Student: What chemical problem does this site pose?

Tutor: The target, a PD-(D/E)XK nuclease superfamily protein from Tepidimonas taiwanensis, offers a strand with backbone groups available for hydrogen bonding, flanked by a helix and a flexible-looking loop. Acidic, basic and greasy side chains lie close together, and our nanobody has to accommodate them all. Every structure and binding effect we discuss is computed, and none is an experimental finding.

Student: The target sequence is: MQRVVIELKLYRKGSLDALIAEGLTQTADYADKAGADEAHLVIFDRRPGIAWEDKIWQRSETVSRTPDGGSDAGARTIGVWGC

And the starting nanobody is: EVQLQASGGGLVQAGGSLRLSCAASGRTFGLLVMAWFRQAPGKEREFVTAINLLDDKPSYTDSVKGRFTISRDNAKNTVYLEMNSLKPEDTAVYYCATSTITSSDPRRLLGLMKYWGQGTQVTVSS

This is the structural model for those sequences.
Amino acid sequence: MQRVVIELKLYRKGSLDALIAEGLTQTADYADKAGADEAHLVIFDRRPGIAWEDKIWQRSETVSRTPDGGSDAGARTIGVWGC
Amino acid sequence: EVQLQASGGGLVQAGGSLRLSCAASGRTFGLLVMAWFRQAPGKEREFVTAINLLDDKPSYTDSVKGRFTISRDNAKNTVYLEMNSLKPEDTAVYYCATSTITSSDPRRLLGLMKYWGQGTQVTVSS
């Protein structure tokens, strides 16, 4: 059985980079606790005056899951989506 | 908790070459990316190149492709930037940076960097 974690964030103003960085940490933590096979962070972009095509995107970002940065530590790749 | 030491900058004539080094020390476990950025006077810091530390895959901004090569010394936690065919437009302070987060989109890297070196000046005269 495959487990998937999805974290949702609303984006209305402020730094998108800061929102994603916070979300990546939270999503990685949730995925580790759940033993998830996939993890995704979805940014629901509610900024007024922004064209819809600038709100739709996808990328992947990888977060180290090493407490002290060890070479045998895991890394978790998280799908990041704008919509 | 991670310290980066950038070196190798200097003054060189257009068409010349330089090799920059970035040595990482401290708690270097879990670093996923080593990157170079540059900042010319009056301009914003911009992405130049990065190497993914999991698979050694490099990425380059378009203006340096074919002229710059990033590589690393796995044994020494050191990353190198070979700069060839230098142009006056390459004049900038070059900063190395690293993080425990990386992205498939190089445009994200500036905002993901957690640790920065002090920078090394590269000056290309015409």

How do they meet?

Tutor: Numbering runs sequentially along each chain, without an antibody scheme. The binder's CDR3, from Thr100 to Ser104, pairs with the target strand from Ser64 back to Ser60. Binder Asp105 forms a salt bridge with target Arg59, and binder Arg108 with target Asp17 and Glu61. CDR1 touches the strand and the loop after it.

Student: What does Thr100Arg do?

Tutor: Computed binding goes down. Thr100 rests against target Ser64 and shares a backbone hydrogen bond with it. Arginine could keep that bond in principle, but the variant has no reliable pose, so the cause is unclear.

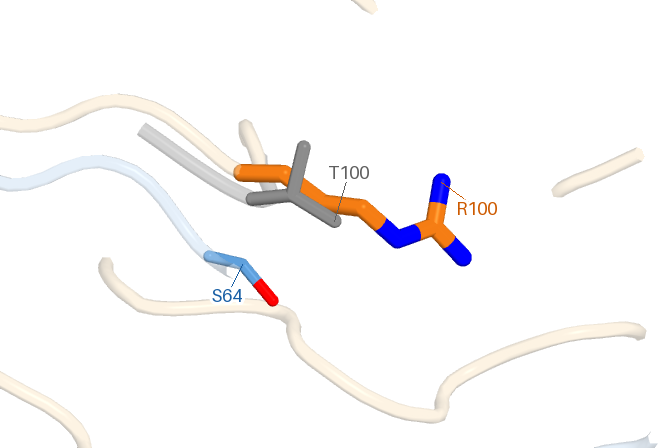
Thr100Arg beside target Ser64, with the old side chain in gray, the new one in orange and the target's residues in blue. Only one of the repeated predictions is pictured each time, with dashes for its possible hydrogen bonds; the description keeps to bonds found in a majority of the models.

Student: And Arg27Gly + Arg108Lys?

Tutor: The calculation strongly disfavors the pair. Binder Arg27 has no lasting target contact, whereas Arg108 bridges to Asp17 and Glu61 and lies against Ile20 and Arg59. Lysine keeps the charge but lacks the broad, flat guanidinium group. That may matter, though the pose is uncertain and either change could be responsible.

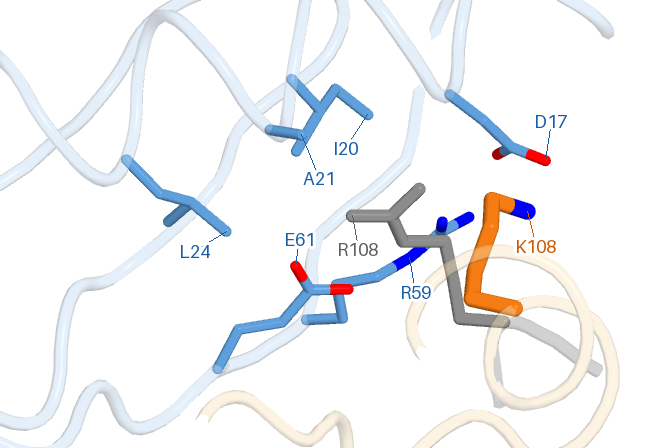
Arg108Lys laid onto the earlier pose, among target Asp17, Ile20, Arg59 and Glu61.

Student: How about Thr102Asn?

Tutor: It is predicted to destabilize the complex. Thr102 pairs its backbone with target Thr62. Branched threonine suits an extended strand better than asparagine does, which is a plausible reason, but no dependable pose confirms it.

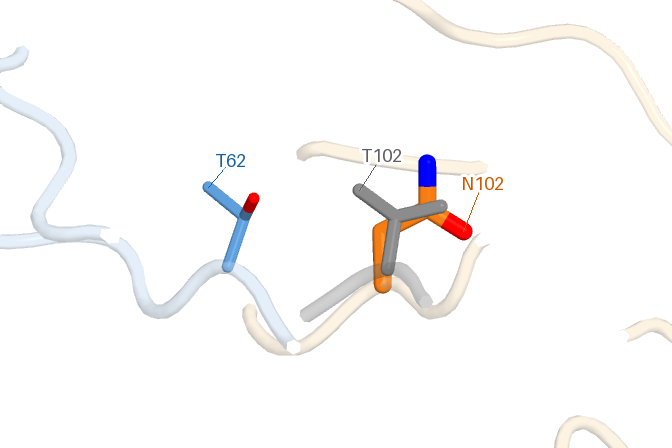
Thr102Asn opposite target Thr62.

Student: What happens with Arg108Pro?

Tutor: Computed binding drops sharply, and the binder has no clear placement. Proline cannot make the salt bridges, probably cannot reach target Arg59, and restricts the backbone. Any of these could contribute.

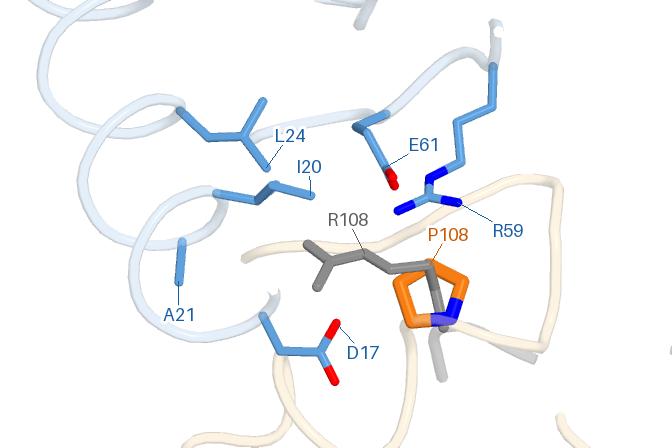
Arg108Pro near target Asp17, Ile20, Arg59 and Glu61.

Student: And Ser104Asp?

Tutor: The calculation favors it, so it becomes the running best. Aspartate keeps serine's hydrogen bonds to the backbone of target Ser60 and now also lies against Ser60 and Arg59. Binder Asp105 settles against Arg59 too. A negative charge near that arginine probably helps, although Asp104 shows no salt bridge.

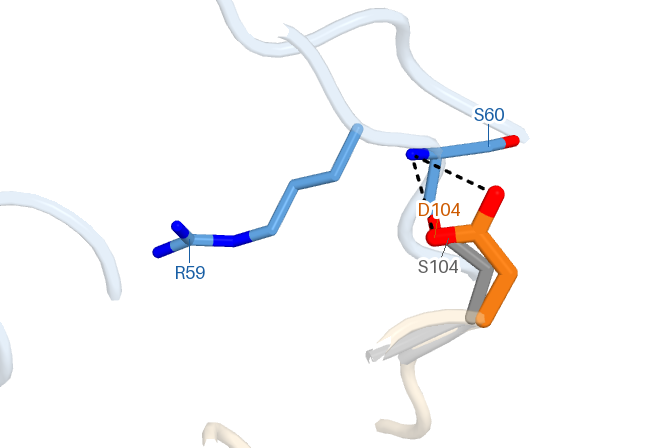
Ser104Asp beside target Arg59 and Ser60.

Student: From there, what about Asp104Gly + Asp105Thr?

Tutor: Together they are predicted to destabilize the complex severely. Both acids beside target Arg59 disappear, and glycine may loosen the backbone that pairs with Ser60. With no trustworthy pose and no single change to compare, we cannot divide the blame.

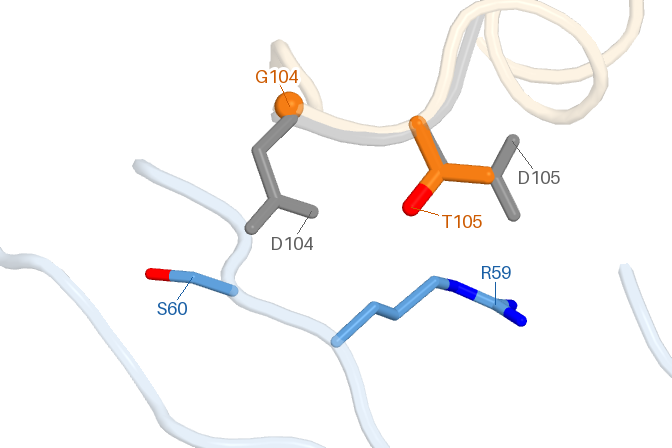
Asp104Gly + Asp105Thr laid onto the earlier pose, beside target Arg59 and Ser60.

Student: Over in CDR1, what does Phe29Leu + Gly30Lys give?

Tutor: Computed binding stays about level, so the running best stands. Phe29 now only grazes target Thr66 and Ser71, while leucine sits against Thr66. Lys30 keeps glycine's backbone bond to Ser64 and adds one to Thr66. Binder Thr28 gains a backbone bond to target Asp68, but Arg108 leaves Ile20. New hydrogen bonds need not bring a net gain.

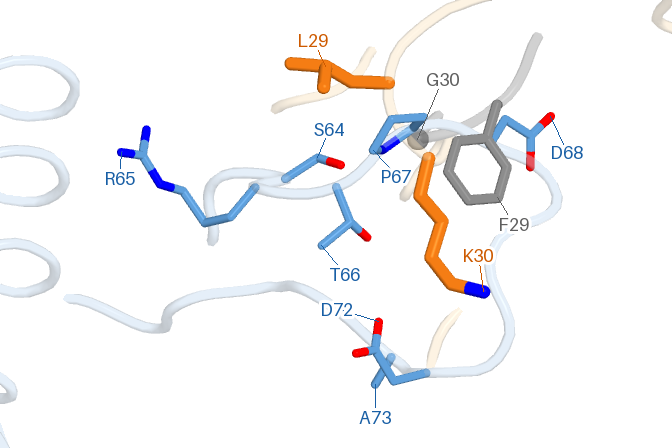
Phe29Leu + Gly30Lys along the target stretch from Ser64 to Asp68, with Asp72 and Ala73.

Student: And Ser103Glu + Gly111Arg?

Tutor: This step is heavily disfavored by the calculation. Ser103 touches and hydrogen bonds to target Glu61, so glutamate would put acid against acid. Gly111 only brushes target Asp17, and arginine adds considerable bulk there. Repulsion is a reasonable suspect, but the pose is unresolved and neither change is isolated.

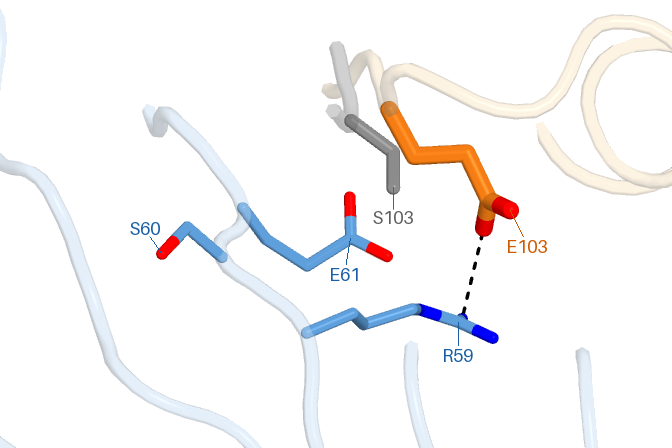
Ser103Glu near target Arg59, Ser60 and Glu61.

Student: What about Leu32Asp + Ile101Arg?

Tutor: Computed binding falls steeply, with no settled pose. Leu32 covers target Thr62, Val63 and Ser64, and Ile101 also leans on Val63. Charged groups are costly to strip of water, so I infer that this patch prefers hydrophobic partners, without knowing which change matters more.

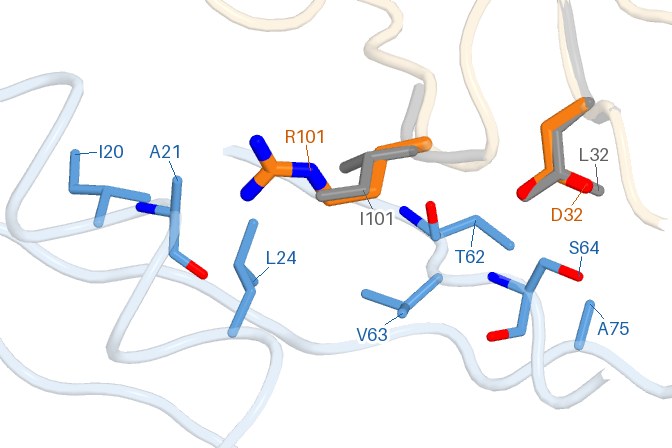
Leu32Asp + Ile101Arg laid onto the earlier pose, near target Leu24, Thr62, Val63 and Ser64.

Student: And Phe29Leu by itself?

Tutor: It is predicted to stabilize the complex and is carried forward. Leucine trades phenylalanine's glancing contacts with target Thr66 and Ser71 for a seat against Ala73, perhaps because it fits the loop more easily. This suggests that Lys30 offsets the benefit in the earlier pair.

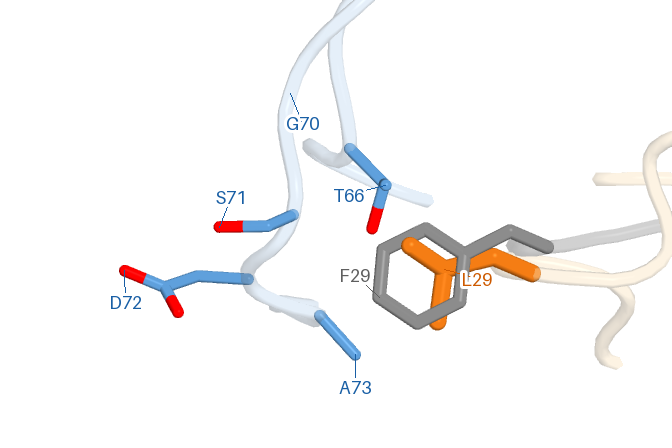
Phe29Leu near target Thr66, Ser71 and Ala73.

Student: What does Thr100Arg + Arg108Tyr do to that design?

Tutor: Computed binding goes up, and both changes join the running best. Arg100 keeps the contacts with target Ser64, reaches Pro67 and hydrogen bonds to its backbone. Tyr108 gives up the salt bridges but stays against Arg59, without the like-charge repulsion. Binder Leu32 gains target Ala75 and Ile101 gains Leu24. Meanwhile Leu29 leaves Ala73, Asp104 leaves Arg59, and Ser103 sits less snugly against Glu61.

It is tempting to credit tyrosine, since Thr100Arg alone is disfavored in the starting design. But the background differs, and Arg108Tyr is not tested alone.

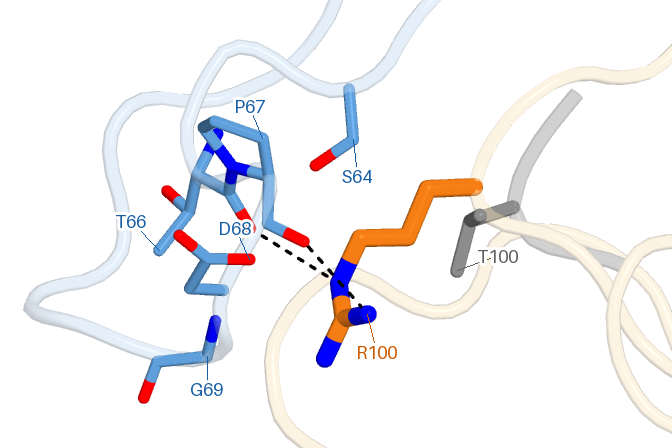
Thr100Arg beside target Ser64, Thr66 and Pro67.

Student: How does Ser103Arg fare?

Tutor: The calculation disfavors it by a wide margin. Arginine replaces serine's hydrogen bond to target Glu61 with a salt bridge and bonds to the backbone of Thr62. However, the pose shifts, and binder Leu32 loses Thr62, Val63 and Ala75. The salt bridge apparently cannot pay for that. Together with the glutamate variant, this suggests that a long side chain of either charge fits poorly here.

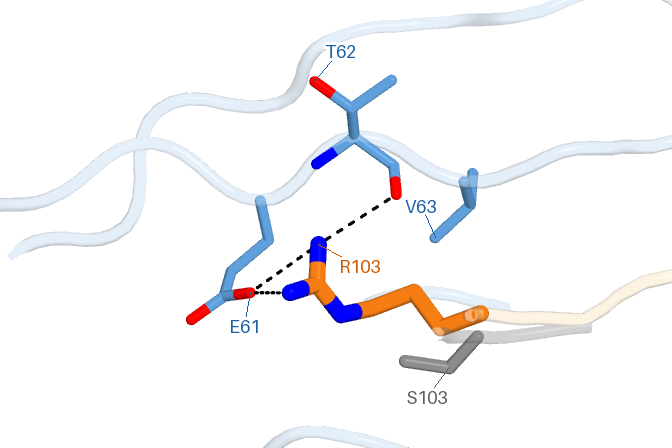
Ser103Arg near target Glu61, Thr62 and Val63, with the old binder laid onto the new pose.

Student: And Gly30Asp + Gly111Tyr?

Tutor: Predicted stability hardly changes, and neither is kept. Tyr111 lies along the target helix at Asp17, Ala18 and Ala21, where glycine makes only faint contact. Asp30 touches Thr66, and its backbone bond moves there from Ser64. The pose shifts: binder Arg100 gains a backbone bond to Thr66, and Leu32 swaps Thr62, Val63 and Ala75 for Arg65 and Ala73. Gains and losses seem to balance.

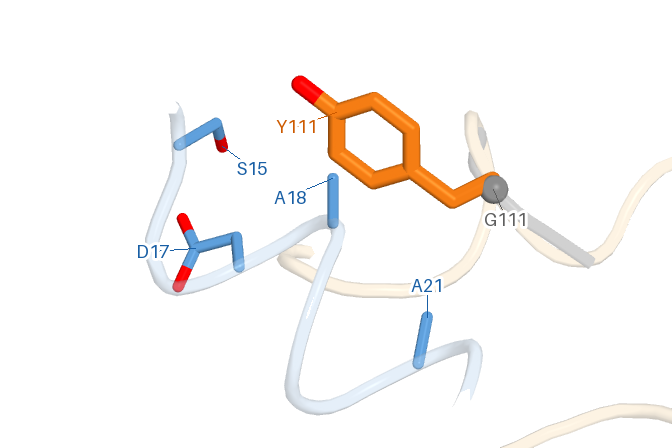
Gly111Tyr near target Asp17, Ala18 and Ala21, with the old binder laid onto the new pose.

Student: What about Leu29Phe + Arg100Tyr?

Tutor: The calculation has no real preference, so the running best stays. Position 29 exchanges target Gly69 for Ser71. Tyr100 holds on to Ser64 but lacks arginine's contacts with Pro67. Leucine's earlier advantage may therefore depend on its surroundings.

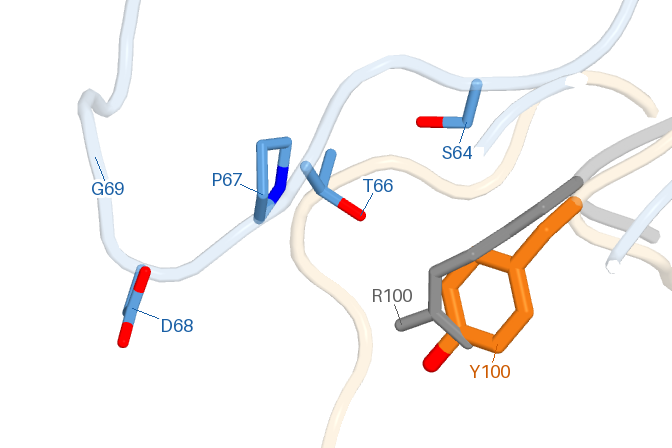
Arg100Tyr, from the paired change, near target Ser64, Thr66 and Pro67.

Student: And Arg100Tyr alone?

Tutor: Computed binding is again about the same, and Arg100 remains. Here tyrosine reproduces arginine's contacts with target Ser64 and Pro67, including the hydrogen bonds, while binder Arg27 comes to touch Asp68. Position 100 does not appear to need a positive charge.

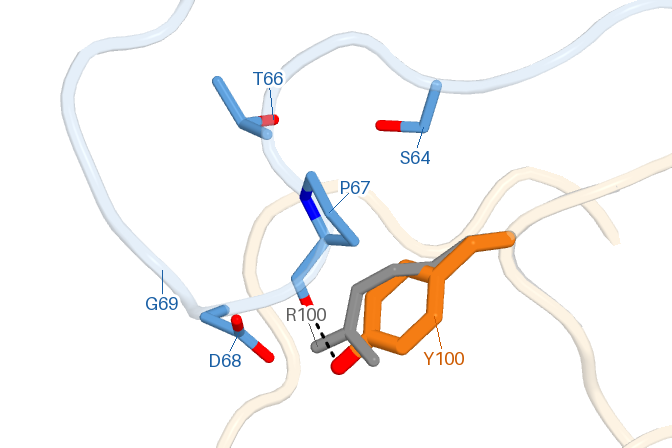
Arg100Tyr alone, near target Ser64, Thr66 and Pro67.

Student: What does Gly30Thr + Tyr108Gln give?

Tutor: A large destabilization is predicted. Thr30 keeps the backbone bond to target Ser64 and adds contact with Thr66 and Ala73. Gln108 still touches Arg59 and now hydrogen bonds to it. These contacts don't explain the loss. An aromatic face may suit Arg59 better than an amide, or branched threonine may strain CDR1.

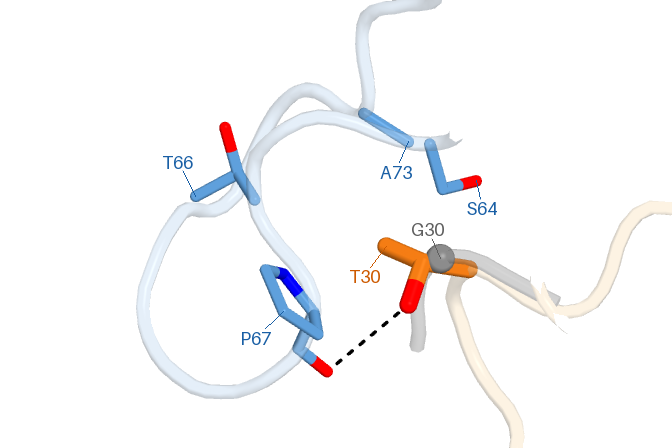
Gly30Thr near target Ser64, Thr66 and Ala73.

Student: Which design comes out best overall?

Tutor: The one carrying Phe29Leu + Thr100Arg + Ser104Asp + Arg108Tyr. Its computed binding is far above that of the start, and its interface is predicted with confidence.

Its sequence is: EVQLQASGGGLVQAGGSLRLSCAASGRTLGLLVMAWFRQAPGKEREFVTAINLLDDKPSYTDSVKGRFTISRDNAKNTVYLEMNSLKPEDTAVYYCATSRITSDDPRYLLGLMKYWGQGTQVTVSS

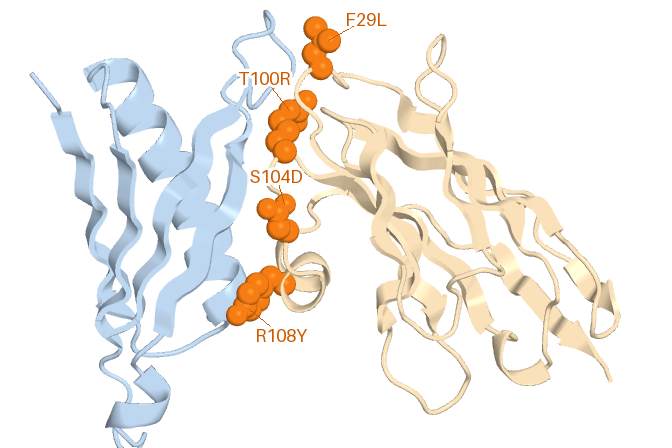
The final complex, with the target in pale blue, the binder in pale orange and the side chains that differ from the start as orange spheres.

Student: So what does this target want from a binder?

Tutor: The predictions favor backbone pairing along its strand, with binder positions 30 and 100 bonded to Ser64 and Thr102 to Thr62. Around that they favor hydrophobic cover: Leu32 over Val63 and Ala75, and Ile101 against Val63, Ala21 and Leu24. Position 103 does best with small, polar serine facing Glu61.

Near target Arg59, they favor aspartate at 104, though its contacts do not persist in the final model, and tyrosine at 108, at least alongside Arg100. Arginine and tyrosine serve about equally at 100 in that setting, and leucine at 29 helps in one background.

They argue against asparagine at 102, proline at 108 and long charged side chains at 103. On evidence from paired changes only, they also discourage charging the hydrophobic patch, removing both acids at 104 and 105, and putting lysine or glutamine at 108. An extra salt bridge or hydrogen bond is no guarantee of better predicted binding, especially if it displaces the packing around it.